# Design review of a minibinder against a Solirubrobacterales glyoxalase

A phenylalanine stands at the end of a largely hydrophobic strand in the target, a glyoxalase from Solirubrobacterales, just before two prolines lead into a loop. All structures and binding effects described here are computed predictions, not experimental measurements.

Target sequence: MTVFPCLKISSRDLLRFYQEAFGLRLVAVFPPEGEEVDHAQLRLGDGAIMCGTRGATEQPLGATLTYWVLPDAAAVDALYARAIAAGATSVREPYVPDYGGRECGLADPDGNGWSFGTYAGEPG

The starting binder, 64 residues long: GEYPALVVDEDGEELNVTIYDENEDDEYSYWEEEYLFYNEDTGKYVKVTAMKYGDTLYLTPEDV

This is the structural model for those sequences.
């Protein structure tokens, strides 16, 4: 089973922002150019999002929060610094949660929340 | 209809493709098909799985 978060974005510029700020890799975009994005998919590790400026993504801007698992604390700190340098907004500076490890919180220019941490969930 | 798109393979190489869906002019449909495109810049084929789910077209490229 796979789940894709679907984000409303304000413009095609968000695709570049996600690649620069969070290291996501653009996998596909339709249409390939122009103002509107009907569908785009971006990936980081085993995770992915879908997004668009119109179409099936009827959410308001800024309505999404995702949590992404990174391999270690250094990766969390590095991504946070990279994201801030690229223009993300800090929601929570990197810190050590009660369970140990590392977490941070960021917002993209459209107001969506992005959490990155080392907690990998409970074994199934 | 015709769906021009940009796909990016696992090596980061971009490829402009056009998915032609001769079976559907309907805004809402549900289907999945595989297409094979040759990338002249890499000398490799890219398999693109196109899936229509409602009014949204999803594209997943894979190196062959």
């Amino acid at each position: 089973m796979t789940v894709f978060p679907c984000l409303k974005i304000s413009s095609r510029d968000l695709l570049r922002f996600y690649q620069e700020a969070f290291g996501l890799r653009l996998v596909a975009v339709f249409p390939p150019e122009g103002e509107e994005v009907d569908h785009a998919q971006l990936r980081l590790g085993d995770g992915a999002i879908m997004c668009g400026t119109r179409g099936a993504t009827e959410q308001p801007l800024g309505a999404t929060l995702t949590y992404w698992v990174l391999p270690d604390a250094a990766a969390v700190d590095a991504l946070y610094a990279r994201a801030i340098a690229a223009g993300a907004t800090s929601v929570r500076e990197p810190y050590v949660p009660d369970y140990g490890g590392r977490e941070c919180g960021l917002a993209d220019p459209d107001g969506n929340g992005w959490s990155f941490g080392t907690y990998a969930g409970e074994p199934g | 209809g015709e769906y021009p798109a940009l796909v990016v393979d696992e090596d980061g190489e971009e490829l402009n493709v056009t998915i032609y869906d001769e079976n559907e002019d309907d805004e809402y449909s549900y289907w999945e098909e595989e297409y094979l495109f040759y990338n002249e810049d890499t000398g490799k084929y890219v398999k693109v799985t196109a899936m229509k789910y409602g009014d949204t077209l999803y594209l997943t490229p894979e190196d062959v």

The starting design is the first running best. It has no reliable predicted placement on the target, so its contacts cannot be assigned.

Trial 1. Y3S and A5S put two small hydroxyl side chains in the binder's first strand, replacing residues with no established partners. The pair is predicted to weaken binding. The variant has no reliable placement either, so contacts cannot explain the loss, and both swaps are dropped.

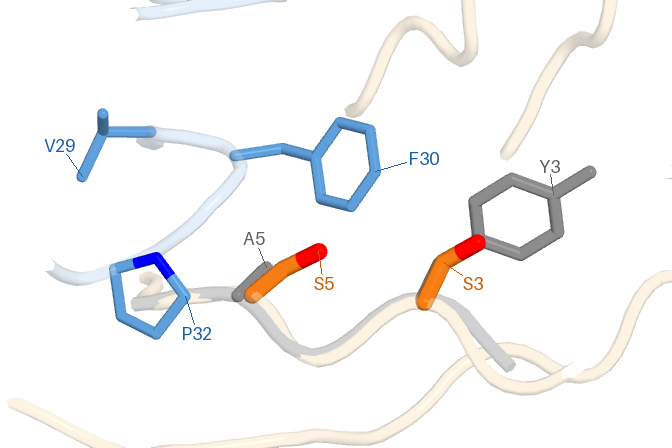
Binder swaps Y3S and A5S with target V29, F30 and P32, showing old side chains in gray, new ones in orange and target residues in blue. Throughout, dashed lines are the polar contacts of just the one model drawn; the text follows the consensus of the predictions, so the two can differ.

Trial 2. A5L and L6K enlarge one side chain in the binder's first strand and give its neighbor a positive charge. With these swaps, the binder is expected to rank below the running best. Its position on the target stays uncertain, and neither swap is kept.

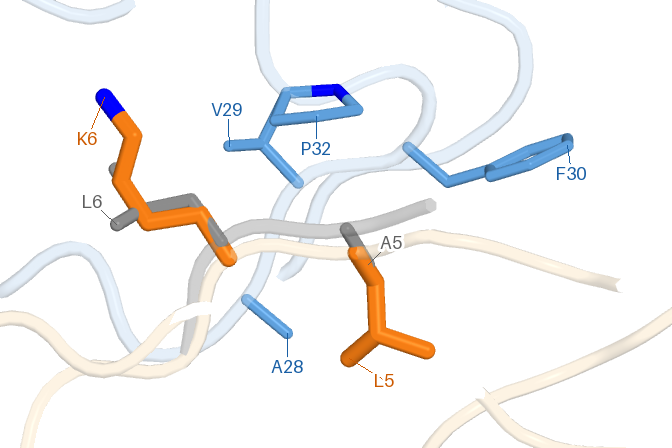
Binder swaps A5L and L6K with target A28, V29, F30 and P32.

Trial 3. N16F places an aromatic ring in the binder's second strand, while D26E lengthens a loop acid and Y28D adds another. The modelled interaction roughly keeps the strength of the running best. No dependable interface emerges, and the starting design stays.

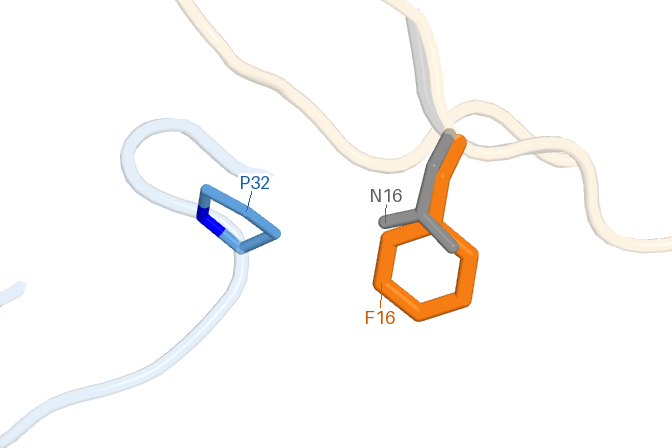
Binder swap N16F with target P32.

Trial 4. V8S trades a branched hydrophobic residue in the binder's first strand for a small polar one. Its predicted effect is to weaken binding, and it is dropped. There are no trustworthy contacts to consult, but serine may give up valine's nonpolar surface or its preference for strands.

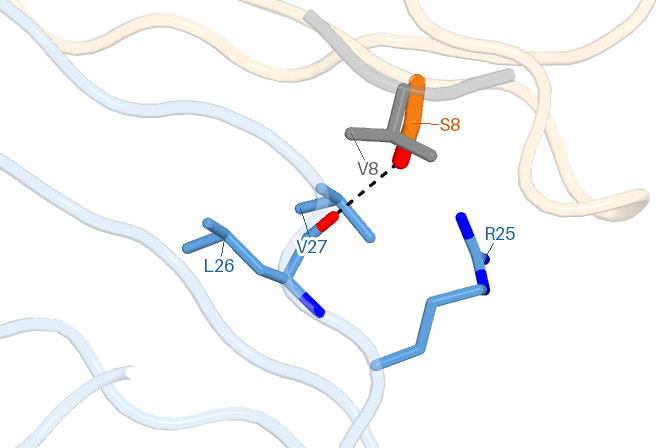
Binder swap V8S with target R25, L26 and V27.

Trial 5. A5R adds a long cationic side chain to the binder's first strand, and E10S removes a negative charge from the following loop. The variant is predicted to rank below the running best. Without a settled binding mode the cause is unclear, and both swaps are discarded.

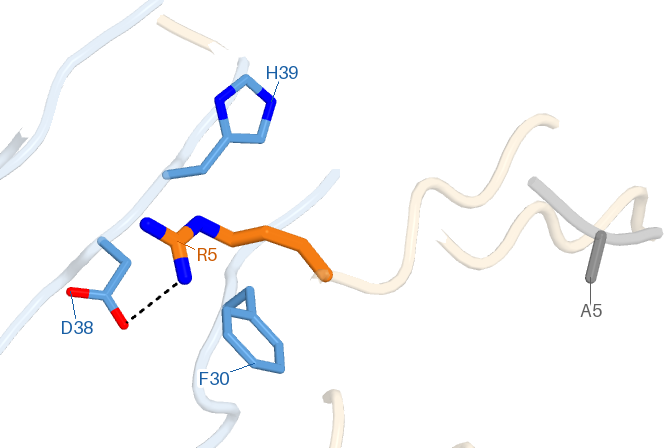
Binder swap A5R with target F30, D38 and H39, the old binder laid onto the new pose.

Trial 6. Y58W and L59Q enlarge an aromatic residue in the binder's fifth strand and make its neighbor polar. The computed interaction loses strength against the running best. Placement remains unresolved, neither swap can be blamed separately, and neither is kept.

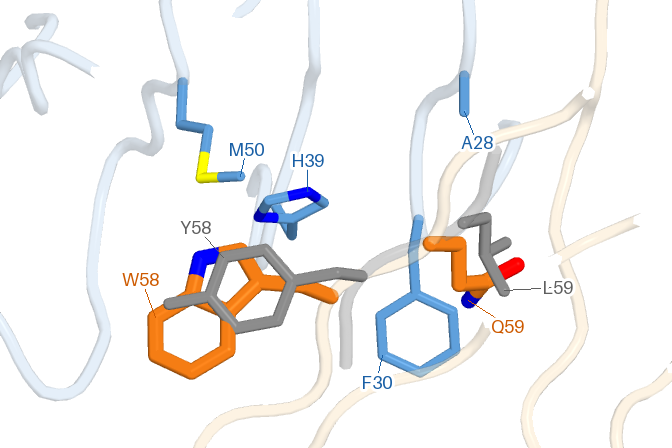
Binder swaps Y58W and L59Q with target A28, F30, H39 and M50.

Trial 7. P4A frees the backbone in the binder's first strand, E10R reverses a loop charge, and N16V puts a branched side chain in the second strand. Together they leave predicted binding about as it is. The binder still finds no clear seat, and the running best stands.

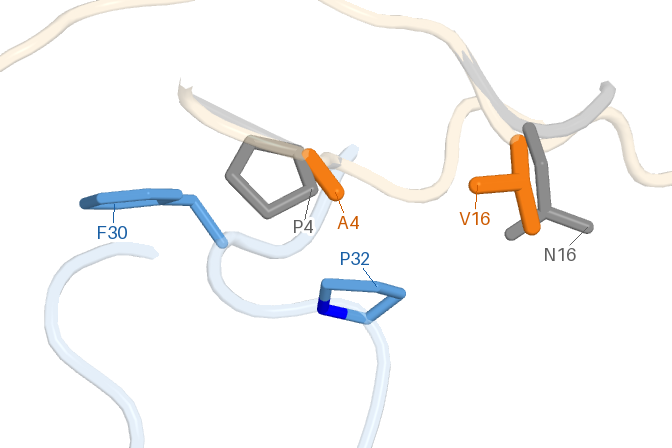
Binder swaps P4A and N16V with target F30 and P32.

Trial 8. A5V adds a little hydrophobic bulk to the binder's first strand. With it, the binder is expected to rank alongside the running best. Valine seems tolerated, although it brings no reliable contacts, and alanine is retained.

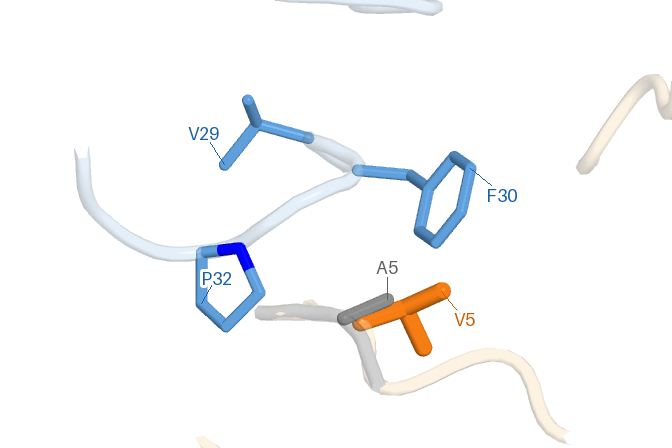
Binder swap A5V with target V29, F30 and P32.

Trial 9. D55P restricts the backbone of a binder loop, and L59V shortens a hydrophobic side chain in the fifth strand. The modelled interaction is about as strong as that of the running best. Its geometry remains uncertain, and neither swap carries forward.

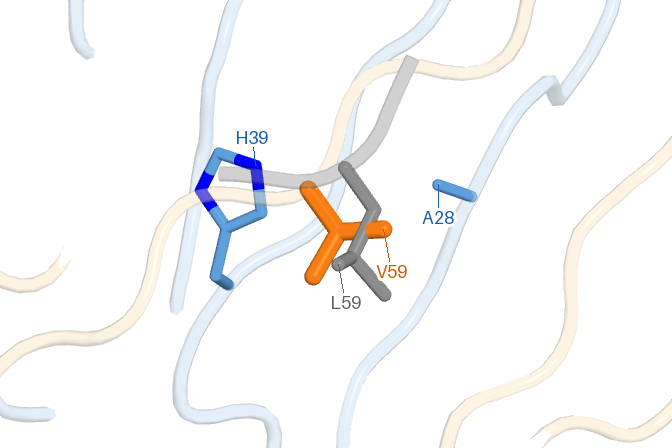
Binder swap L59V with target A28 and H39.

Trial 10. A5V returns with L6F, which puts an aromatic ring next to it in the binder's first strand. The pair is predicted to weaken binding and is dropped. Since A5V alone is neutral, the cost probably comes from L6F or the combination, though no dependable contacts show why.

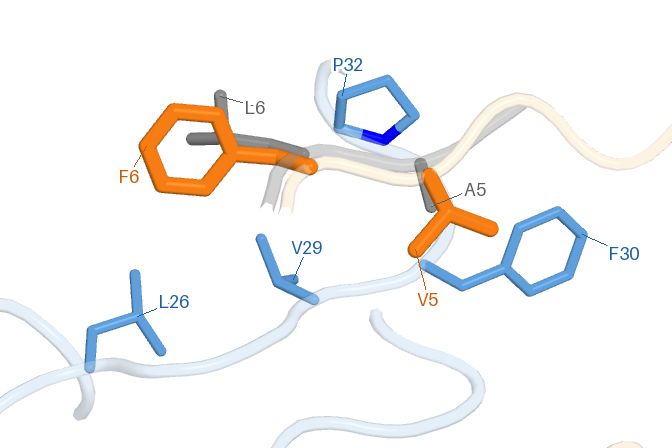
Binder swaps A5V and L6F with target L26, V29, F30 and P32.

Trial 11. N16Q extends an amide side chain in the binder's second strand by one carbon. The variant is predicted to rank level with the running best. The extra reach does not settle the binder onto the target, and asparagine stays.

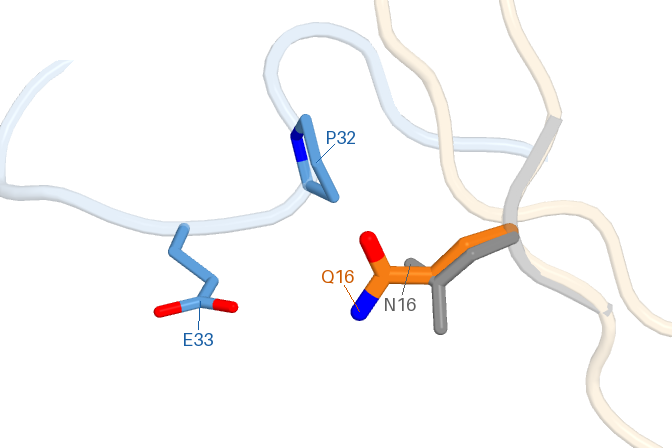
Binder swap N16Q with target P32 and E33.

Trial 12. P4Y adds an aromatic residue to the binder's first strand, while L57S and Y58Q strip nonpolar surface from the fifth. The computed interaction is weaker than that of the running best. Lost packing is a possible cause, but no reliable structure supports it, and all three are discarded.

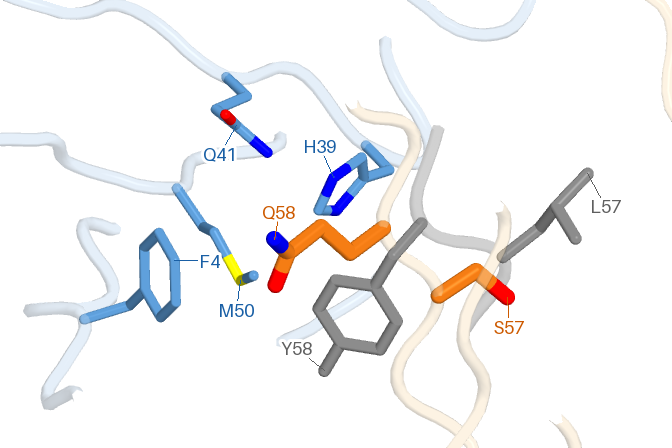
Binder swaps L57S and Y58Q with target F4, H39, Q41 and M50.

Trial 13. N16Y puts a phenol ring in the binder's second strand, and T60N puts an amide in the fifth; neither old residue has assignable contacts. The pair is predicted to strengthen binding, and the variant becomes the running best. It now has a defined position, with binder Y16 resting against target P32 and binder N60 hydrogen bonding to target Q41 and R43. Aromatic rings stack well on proline, and an amide can both donate and accept hydrogen bonds, so either swap could contribute. The tie with N16F in trial 3 hints that a ring alone is insufficient, although other swaps cloud that comparison.

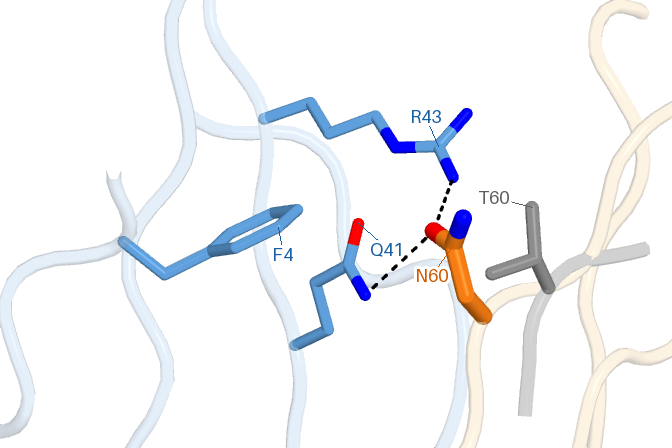
Binder swap T60N with target F4, Q41 and R43.

Trial 14. L6K and V8W alter the binder's first strand, and N23D changes a loop residue with no lasting target contact. Binder L6 lies against target V29 and P32, and binder V8 against target L26 and V27. Their backbones hydrogen bond to those of V29 and V27 respectively, pairing the two strands. With these swaps, the binder is expected to rank above the running best, and all three carry forward. Binder K6 keeps the old contacts and adds a salt bridge to target E33, W8 keeps its own and spreads onto target A28 and V29, and D23 still has no partner. Elsewhere, binder V7 meets target A28 and binder Y16 hydrogen bonds to target E33, while binder D9 loses a backbone hydrogen bond with target R25. Wider hydrophobic coverage and charge pairing plausibly explain the gain, but no swap is isolated, and L6K also belongs to the losing pair in trial 2.

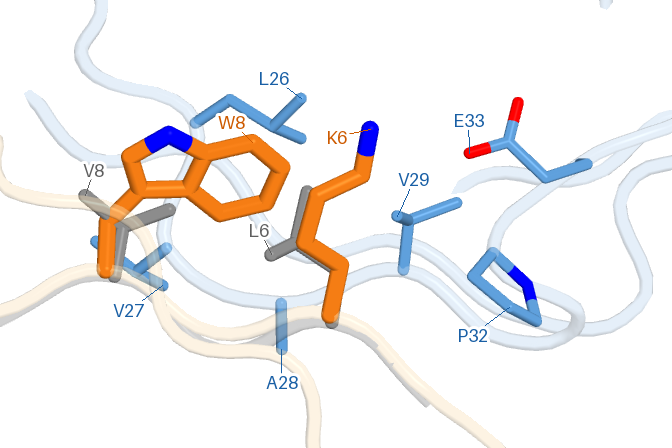
Binder swaps L6K and V8W with target L26, V27, A28, V29, P32 and E33.

Trial 15. K6R changes the first-strand residue that contacts target V29, P32 and E33. In the binder's fifth strand, Y58D replaces a ring lying against target H39 and M50, and P61M replaces a proline that touches target V27 and A28 and makes a backbone hydrogen bond to target R43. The modelled interaction loses a great deal of strength against the running best, and the swaps are dropped. The binder can no longer be placed reliably, perhaps because two packing residues change at once.

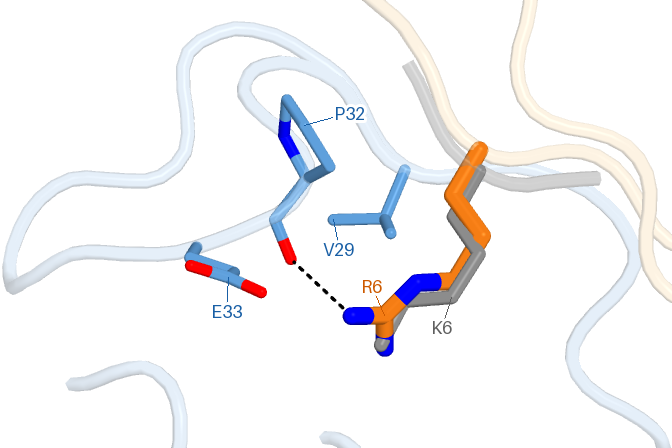
Binder swap K6R with target V29, P32 and E33.

Trial 16. V7I enlarges the first-strand residue touching target A28. In the binder's fifth strand, Y58K replaces the ring on target H39 and M50, and N60D replaces the amide bonded to target Q41 and R43. The predicted effect is to weaken binding greatly, and none is kept. Binder I7 and K58 retain the same partners, D60 forms a salt bridge with target R43 but lacks the bond to Q41, and binder Y16 gains packing against target E33. Lysine may cover histidine and methionine less well than a ring does, and aspartate cannot donate a hydrogen bond as asparagine can. A new salt bridge does not guarantee a better design.

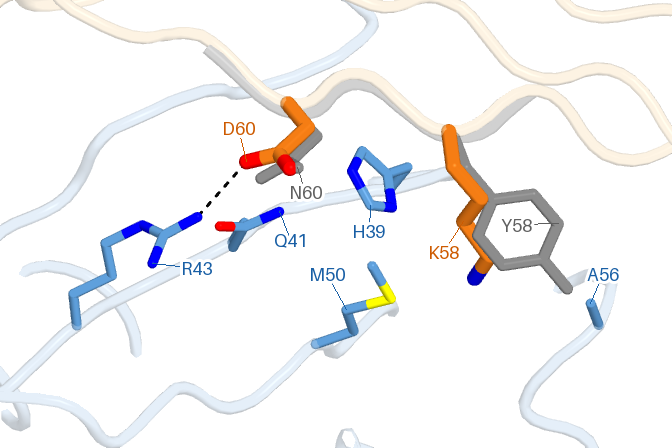
Binder swaps Y58K and N60D with target H39, Q41, R43, M50 and A56.

Trial 17. L57F, Y58F and P61I all fall in the binder's fifth strand, where L57 touches target F30, Y58 meets target H39 and M50, and P61 contacts target V27, A28 and R43. The variant is predicted to rank far below the running best and is discarded. Its placement becomes uncertain even though every new side chain is hydrophobic, suggesting that shape, the tyrosine hydroxyl or proline's rigidity matters here.

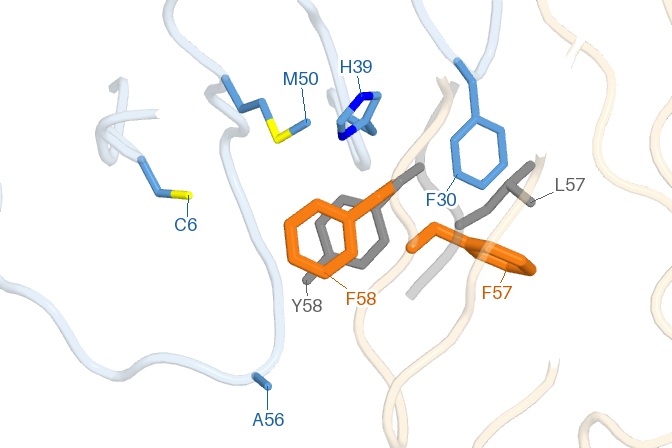
Binder swaps L57F and Y58F with target C6, F30, H39, M50 and A56.

Trial 18. V46I adds one carbon to a residue in the binder's fourth strand that makes no persistent contact with the target. The computed interaction gains strength, and this variant becomes the running best. Isoleucine also stays clear of the target, so contacts do not explain the gain. It may improve packing within the binder and steady the strands that form the interface.

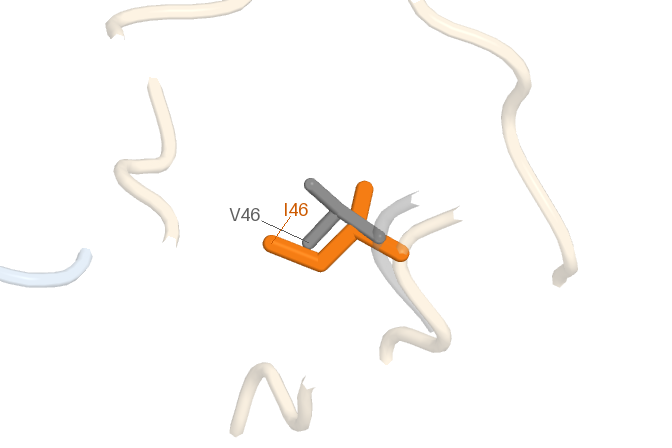
Binder swap V46I, with no target residue close enough to be drawn.

Trial 19. Y3R replaces a first-strand ring that lies against target F30. In the binder's fifth strand, Y58F removes the hydroxyl from the residue on target H39 and M50, and L59N replaces a leucine that touches target H39 and makes backbone hydrogen bonds to H39 and Q41. The modelled interaction is far weaker than that of the running best, and the swaps are dropped. No dependable binding mode remains. Polar residues at binder positions 3 and 59 may undermine both contact strands, though Y58F could share the blame.

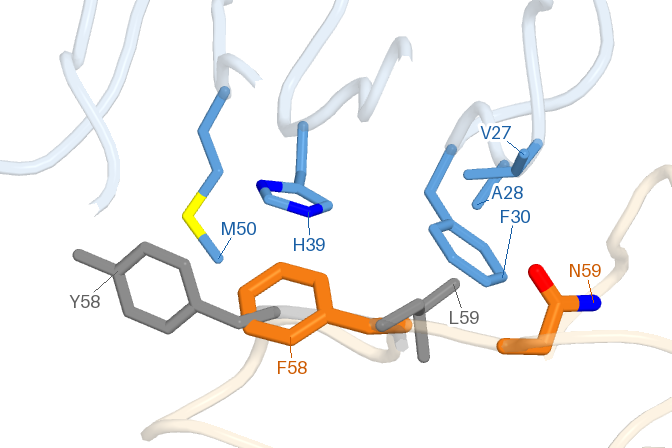
Binder swaps Y58F and L59N with target V27, A28, F30, H39 and M50.

The best design overall comes from trial 18 and carries L6K, V8W, N16Y, N23D, V46I and T60N. It is predicted to bind far better than the start, with a confidently modelled interface.

Final sequence: GEYPAKVWDEDGEELYVTIYDEDEDDEYSYWEEEYLFYNEDTGKYIKVTAMKYGDTLYLNPEDV

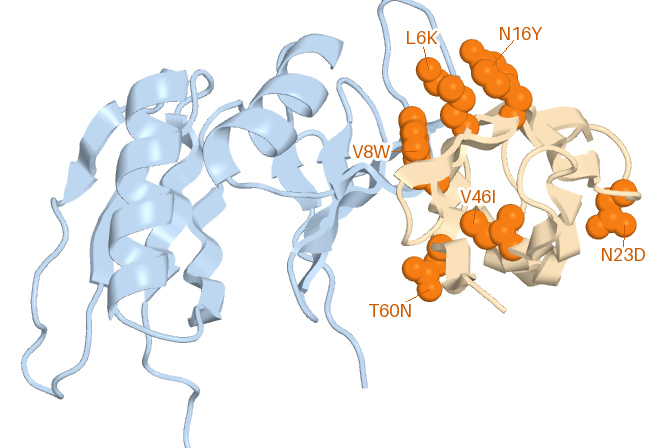
The whole final complex, with the target in pale blue, the binder in pale orange and side chains that differ from the start as orange spheres.

The predictions favor a binder that pairs a strand with the target's L26 to F30 stretch and covers its hydrophobic side chains. Binder positions 6 and 8 supply the backbone hydrogen bonds, with a long side chain such as lysine at 6 and a broad hydrophobic one such as tryptophan at 8. The lysine's salt bridge to target E33 is absent from the final model, so its packing looks more dependable than its charge pairing. Binder Y3, A5 and L57 gather around target F30, binder V7 covers target A28, and binder P4, K6 and Y16 meet target P32. Tyrosine at 16 also offers a hydrogen bond to target E33.

In the binder's fifth strand, the favored arrangement is tyrosine at 58 against target H39 and M50, leucine at 59 against H39, a neutral amide at 60 for target Q41 and R43, and proline at 61 against target V27 and A28. Away from the interface, isoleucine is preferred to valine at binder position 46.

The predictions argue against serine at binder position 8 and, less directly, phenylalanine at 6. Every variant that replaces binder Y3, L57, Y58 or P61, or makes L59 polar, also fares worse. Those swaps always come in combinations, so their individual costs are unknown, but the predictions favor leaving that packing surface intact.